# Designing an antibody Fv against heme-degrading monooxygenase 2

The target is heme-degrading monooxygenase 2 from Pseudomonadota: MSYIAMNRFKVVLGKEEEFEEVWRQREGRLNEMKGYQEFRMLKGPATDDYRLYSSHTTWASEEDFIAWTKSQQFRDAHKNAGNSGTKGLMAGPPQFEGFQTVLHESV

The starting Fv, numbered sequentially along its heavy (H:) and light (L:) chains: VH: QVQLVQSGAEVKKPGASVKVSCKASGYDFKIHMTHWVRQAPGQGLEWMGWILPIYNIKNYAQKVQGRVTMTADTSTSTAYMDLRSLRSDDTAVYYCARLENDDDVDVWGQGTTVTVSS VL: DIVMTQTPLSLSVTPGQPASISCKSSQSLLNKMGKNLLYWYLQKPGQPPQLLIYEASKRFSGVPDRFSGSGSGTDFTLKISRVEAEDVGIYYCMQEVKGTVTFGQGTKVEIK

The structures and binding effects described here may be plausible, but all are computed rather than measured.

## The CDR-L1 and CDR-H1 edges

Trial 1 is L:M33Y. L:Met33 only grazes the target's Lys34 (target residues carry no prefix). Swapping in tyrosine is predicted to give a stronger binder, which becomes the current lead. The ring lies against Lys34 and Ala67, and the residue hydrogen-bonds to Asp64, so added surface and a polar tip probably both help.

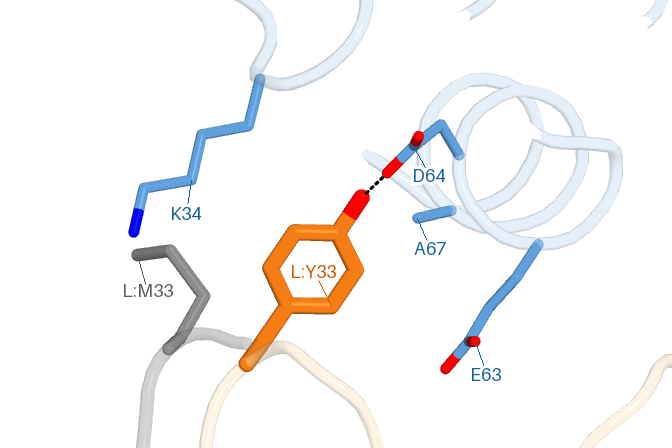
L:M33Y near Lys34, Glu63, Asp64 and Ala67, with the old side chain gray, the new one orange and target residues blue. These views use one predicted model apiece and draw its polar contacts as dashes; only those that persist from model to model count as bonds in the text.

Trial 2, H:K30N, replaces a lysine hydrogen-bonded to the Lys79 backbone. Versus the current lead, it is modelled to bind about equally well, and is not kept. Asparagine finds no lasting contact, suggesting that this bond is dispensable.

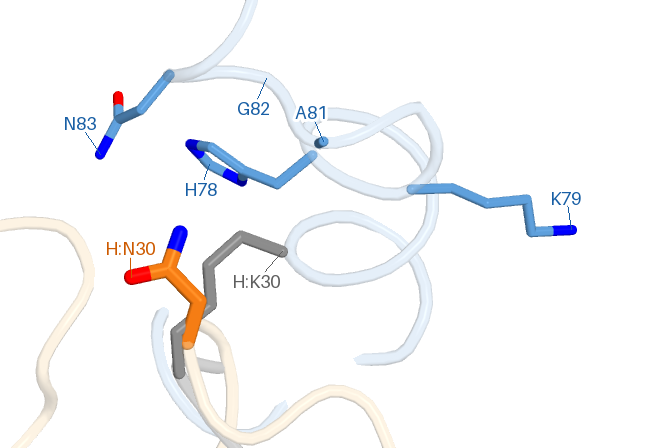
H:K30N near His78, Lys79 and Ala81.

## The CDR3 loops

Trial 3 is H:E100D + L:K98V. H:Glu100 forms a salt bridge with Arg75, while L:Lys98 has no stable partner. The predicted consequence is strengthened binding, and both mutations carry forward. H:Asp100 keeps the bridge, and L:Val98 settles against Glu62 and Glu63. That new packing may explain the gain, though neither mutation is tested alone.

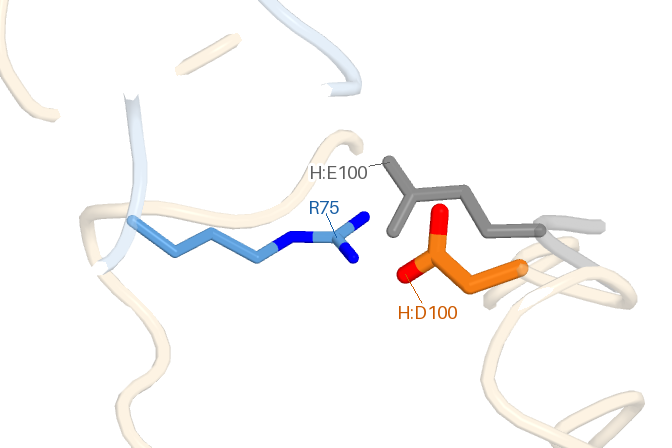
H:E100D beside Arg75.

Trial 4 is H:D102L + L:E96D. H:Asp102 makes no consistent contact, and L:Glu96 bridges to Lys70. The pair seems unfavorable to modelled binding and is dropped. H:Leu102 meets Arg75, and L:Asp96 keeps the bridge while adding a backbone hydrogen bond with Lys70. However, H:Arg98 now lies close to Arg75, and their repulsion may outweigh those gains.

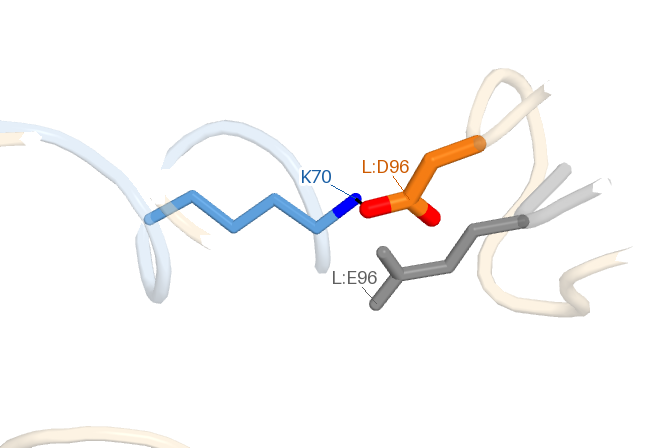
L:E96D beside Lys70.

## The helical face from Glu62 to His78

Trial 5, H:L52R, changes a CDR-H2 leucine resting on Thr69 and Phe74. Swapping in arginine is expected to leave a much weaker binder, so leucine stays. Arginine hydrogen-bonds to the Thr69 backbone, but H:Met33 loses Lys70, H:Trp50 loses Ile66, and H:Asp100 loses its salt bridge. Accommodating a long, charged side chain here probably disturbs the surrounding interface.

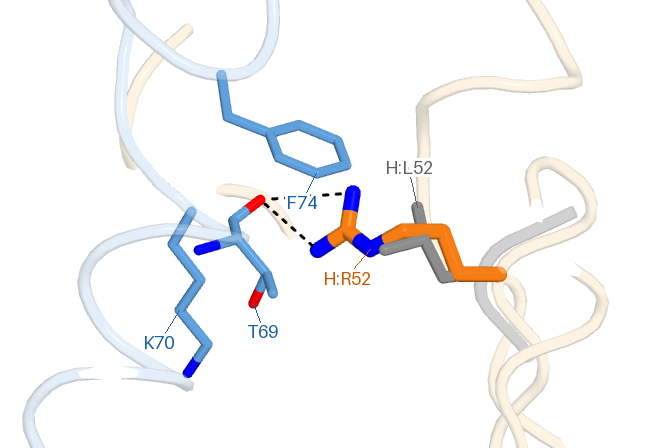
H:L52R near Thr69, Lys70 and Phe74.

Trial 6 is H:M33H + H:Y55F. H:Met33 leans on Lys70, while H:Tyr55 touches Asn7, Phe74 and His78, hydrogen-bonding to the last. Versus the current lead, predicted binding is about equal, and neither is adopted. Histidine adds a hydrogen bond to Thr69, and phenylalanine trades the His78 bond for contact with Pro94. Either the hydroxyl matters little or the changes cancel.

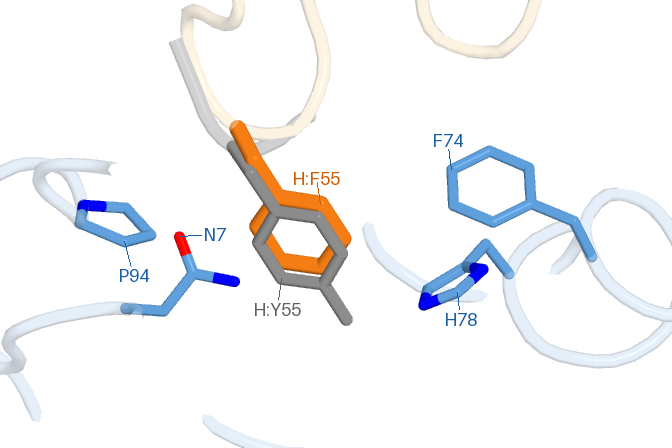
H:Y55F among Asn7, Phe74, His78 and Pro94.

Trial 7 is H:H32F + H:D102L + L:G99I. H:His32 touches and hydrogen-bonds to Arg75, H:Asp102 is unengaged, and L:Gly99 just brushes Ile66. The computed consequence is stronger binding, and all three join the current lead. H:Phe32 and H:Leu102 both press on Arg75, while L:Ile99 spans Glu62, Glu63 and Ile66. Filling the space beside glycine plausibly helps, since even glutamates offer nonpolar carbons, but the contributions cannot be separated.

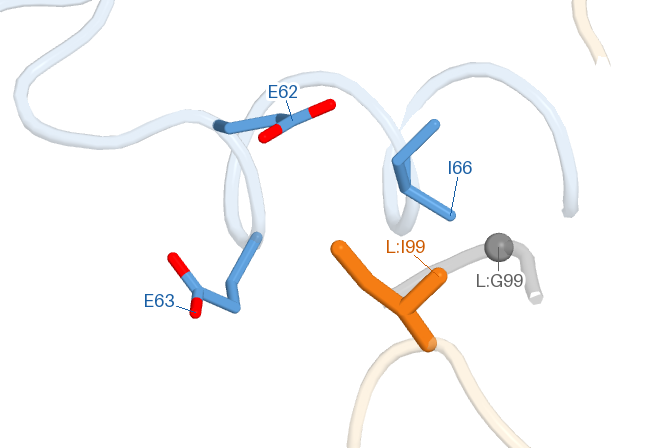
L:G99I near Glu62, Glu63 and Ile66.

Trial 8 is H:L52H + H:Y55R + H:D100I. H:Leu52 touches Thr69, H:Tyr55 now sits among Phe65, Thr69, Phe74 and Phe96, and H:Asp100 skims Arg75. The combination seems strongly unfavorable to predicted binding and is discarded. Histidine bonds to the Thr69 backbone, isoleucine finds no partner, and arginine turns to Asn7 and His78. The new hydrogen bonds probably cannot repay the lost aromatic packing.

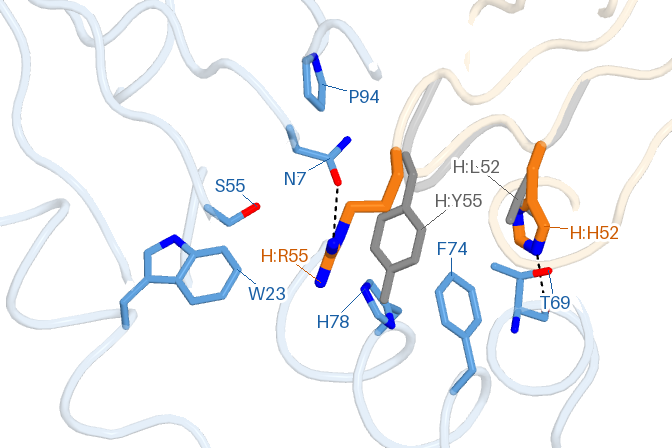
H:Y55R + H:L52H near Asn7, Thr69, Phe74 and His78, with the old binder laid onto the new pose.

Trial 9 is H:F32I + H:M33L + L:I99T. The old residues contact Arg75, Lys70 and the patch of Glu62, Glu63 and Ile66, respectively. Swapping in all three gives a far weaker predicted binder, so none is kept. H:Ile32 still reaches Arg75, but H:Leu33 hardly meets Lys70, and L:Thr99 retains only Ile66. Thinner packing at two sites is a likely cause.

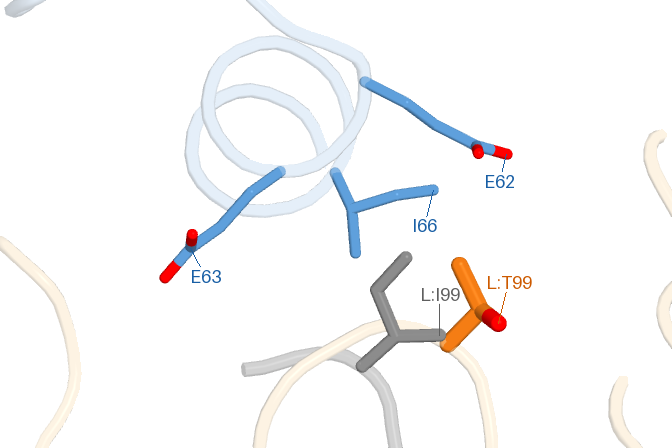
L:I99T near Glu62, Glu63 and Ile66.

## The light chain at Lys34 and Glu62

Trial 10 is L:Y33K + L:I99R. L:Tyr33 now rests on Lys34 and bonds to its backbone, while L:Ile99 covers Glu62, Glu63 and Ile66. Versus the current lead, the pair is computed to bind far worse and is dropped. Lysine makes no lasting contact, perhaps repelled by Lys34. Arginine bridges to Glu62 but gives up Glu63 and Ile66, and one salt bridge apparently cannot offset the combined losses.

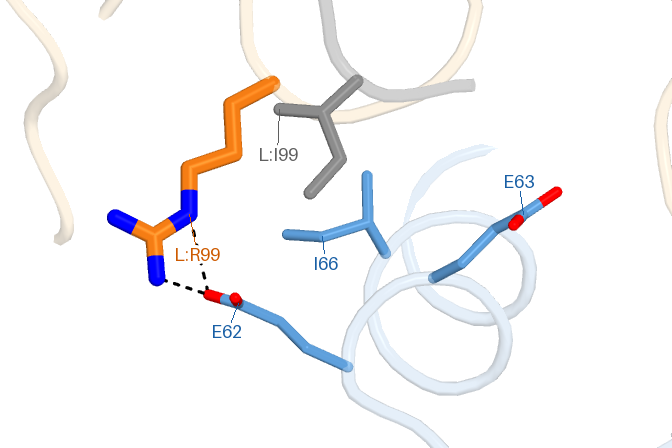
L:I99R near Glu62, Glu63 and Ile66.

## The aromatic cluster and Lys70

Trial 11 is H:M33F + H:Y55F + H:L102D. These positions touch Lys70, the cluster around Phe65, and Arg75, respectively. The predicted consequence is roughly preserved binding, and the current lead stands. H:Phe33 adds Ile66 and H:Phe55 adds Trp68, while H:Asp102 lets go of Arg75. Gains and losses may balance.

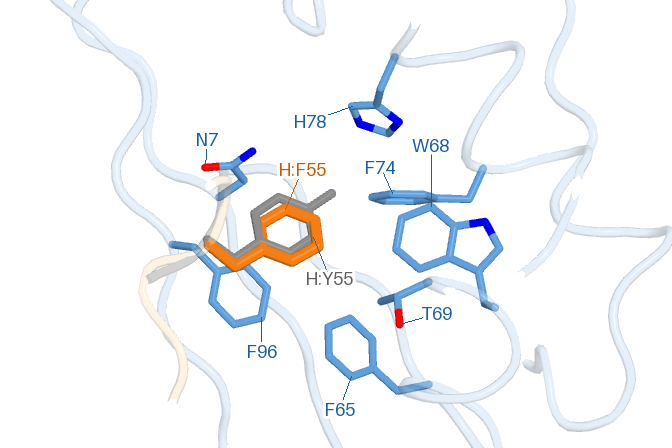
H:Y55F among Phe65, Trp68, Phe74 and Phe96.

Trial 12 is H:Y55Q + H:D100R. The tyrosine contacts Phe65, Thr69, Phe74 and Phe96, and the aspartate scarcely reaches Arg75. This pair seems highly unfavorable to modelled binding and is set aside. Glutamine keeps only Phe74, and arginine has no stable partner. Lost ring packing probably hurts, as may positive charge near Arg75.

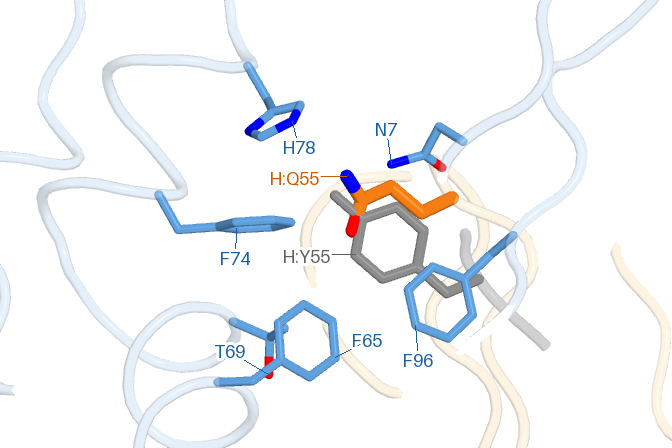
H:Y55Q near Phe65, Thr69, Phe74 and Phe96.

Trial 13 is H:M33W + H:I57V. H:Met33 lies on Lys70, and H:Ile57 on Phe65 and Phe96. Swapping these in is predicted to weaken the binder greatly, so both are rejected. Tryptophan adds Ile66 and a hydrogen bond to Thr69, but valine loses Phe65, and L:Val98 loses its contacts with Glu63 and Lys70. The bulky indole may displace neighbors while the shorter valine leaves a gap.

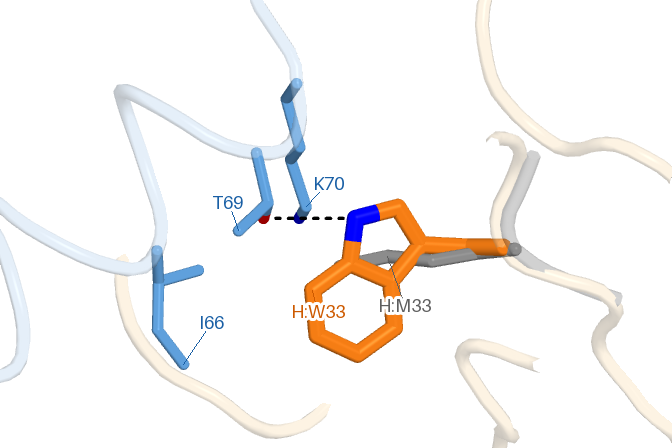
H:M33W near Ile66, Thr69 and Lys70.

Trial 14 is H:Y55F + L:E96D. H:Tyr55 occupies the aromatic cluster, and L:Glu96 pairs with Lys70. Versus the current lead, this design is expected to bind better, and takes its place. Phenylalanine keeps the tyrosine's partners and adds Trp68, while aspartate preserves the salt bridge. A wholly nonpolar ring may suit the cluster better. Still, both mutations appear earlier in combinations that bring no gain, so context seems to matter.

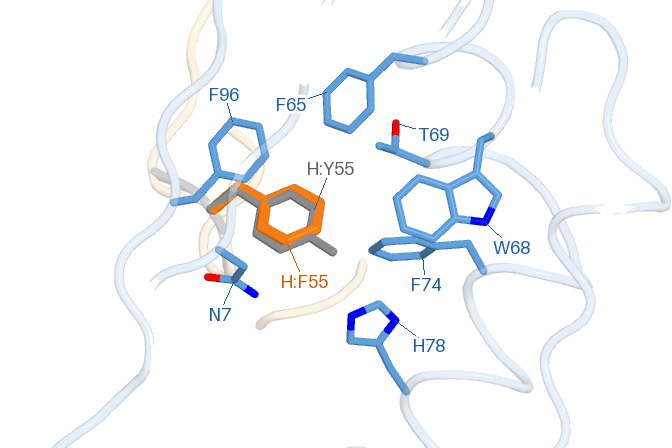
H:Y55F among Phe65, Trp68, Thr69, Phe74 and Phe96.

Trial 15 is L:D96E + L:I99M. The aspartate bridges to Lys70, and the isoleucine touches Glu62, Glu63 and Ile66. The modelled consequence is weakened binding, so neither carries forward. The bridge survives, but methionine misses Glu63, backbone hydrogen bonds with Lys34 and Lys70 disappear elsewhere, and H:Arg98 again approaches Arg75. Any of these could contribute.

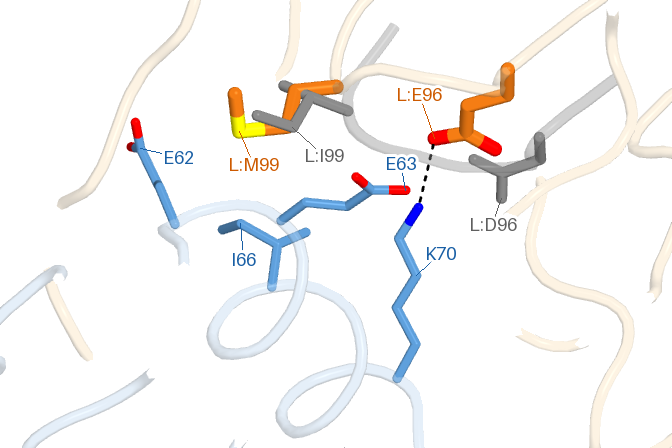
L:I99M + L:D96E near Glu62, Glu63, Ile66 and Lys70.

## CDR-L1 and the heavy-chain loops

Trial 16 is H:F55D + L:Y33E. One ring sits in the aromatic cluster, the other against Lys34. The two acids seem very unfavorable to predicted binding and are not retained. H:Asp55 only skims Asn7, Phe74 and Phe96, and L:Glu33 forms no lasting contact despite the nearby lysine. Losing both rings and placing a charge beside nonpolar residues probably explains the drop.

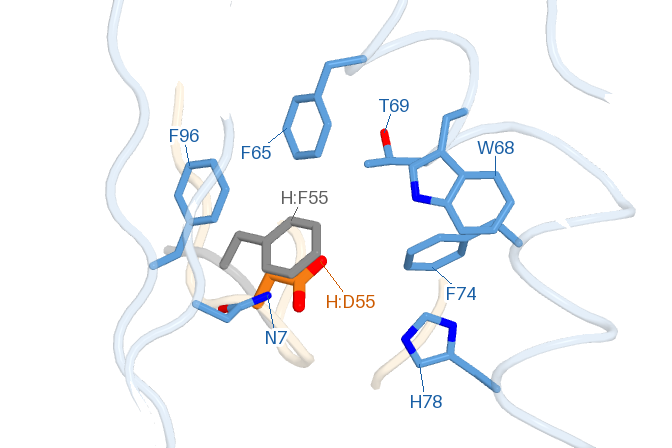
H:F55D near Asn7, Phe65, Trp68, Phe74 and Phe96.

Trial 17 is H:I31V + L:Y33F. H:Ile31 rests on Arg75 and His78, while L:Tyr33 touches Lys34 and bonds to its backbone. Swapping in this pair is predicted to leave a much weaker binder, and the current lead stays. Both residues keep their packing partners, but phenylalanine cannot make the hydroxyl's hydrogen bond. That loss or valine's smaller surface may matter, though the contacts do not fully explain so large a drop.

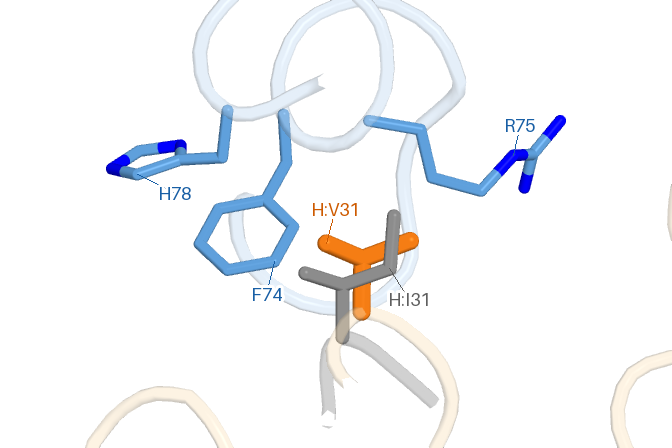
H:I31V near Phe74, Arg75 and His78.

## The whole interface

The best design comes from trial 14 and is predicted to bind far better than the start. It carries H:H32F + H:Y55F + H:E100D + H:D102L + L:M33Y + L:E96D + L:K98V + L:G99I.

Its sequence is: VH: QVQLVQSGAEVKKPGASVKVSCKASGYDFKIFMTHWVRQAPGQGLEWMGWILPIFNIKNYAQKVQGRVTMTADTSTSTAYMDLRSLRSDDTAVYYCARLDNLDDVDVWGQGTTVTVSS VL: DIVMTQTPLSLSVTPGQPASISCKSSQSLLNKYGKNLLYWYLQKPGQPPQLLIYEASKRFSGVPDRFSGSGSGTDFTLKISRVEAEDVGIYYCMQDVVITVTFGQGTKVEIK

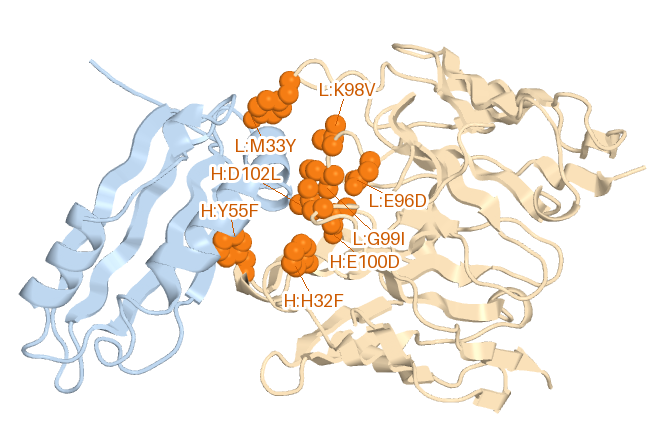
The final complex, with the target pale blue, the binder pale orange and side chains that differ from the start as orange spheres.

The predictions favor an aromatic ring at H:55, with phenylalanine reaching Phe65, Trp68, Phe74 and Phe96, supported by H:Ile57 and H:Leu52. They also favor nonpolar packing around Arg75 from H:Ile31, H:Phe32 and H:Leu102, while H:Met33 covers Lys70 and H:Trp50 covers Ile66. On the light chain, they prefer tyrosine at L:33 against Lys34, an acid at L:96 paired with Lys70, and branched hydrophobic residues at L:98 and L:99 along Glu62, Glu63 and Ile66.

The modelled results argue against arginine at H:52, charged or strongly polar replacements at H:55, and giving up L:Tyr33 or L:Ile99. Most of these preferences come from combined mutations, so individual assignments are tentative. The recurring pattern is that a new hydrogen bond or salt bridge rarely rescues predicted binding when established packing is lost.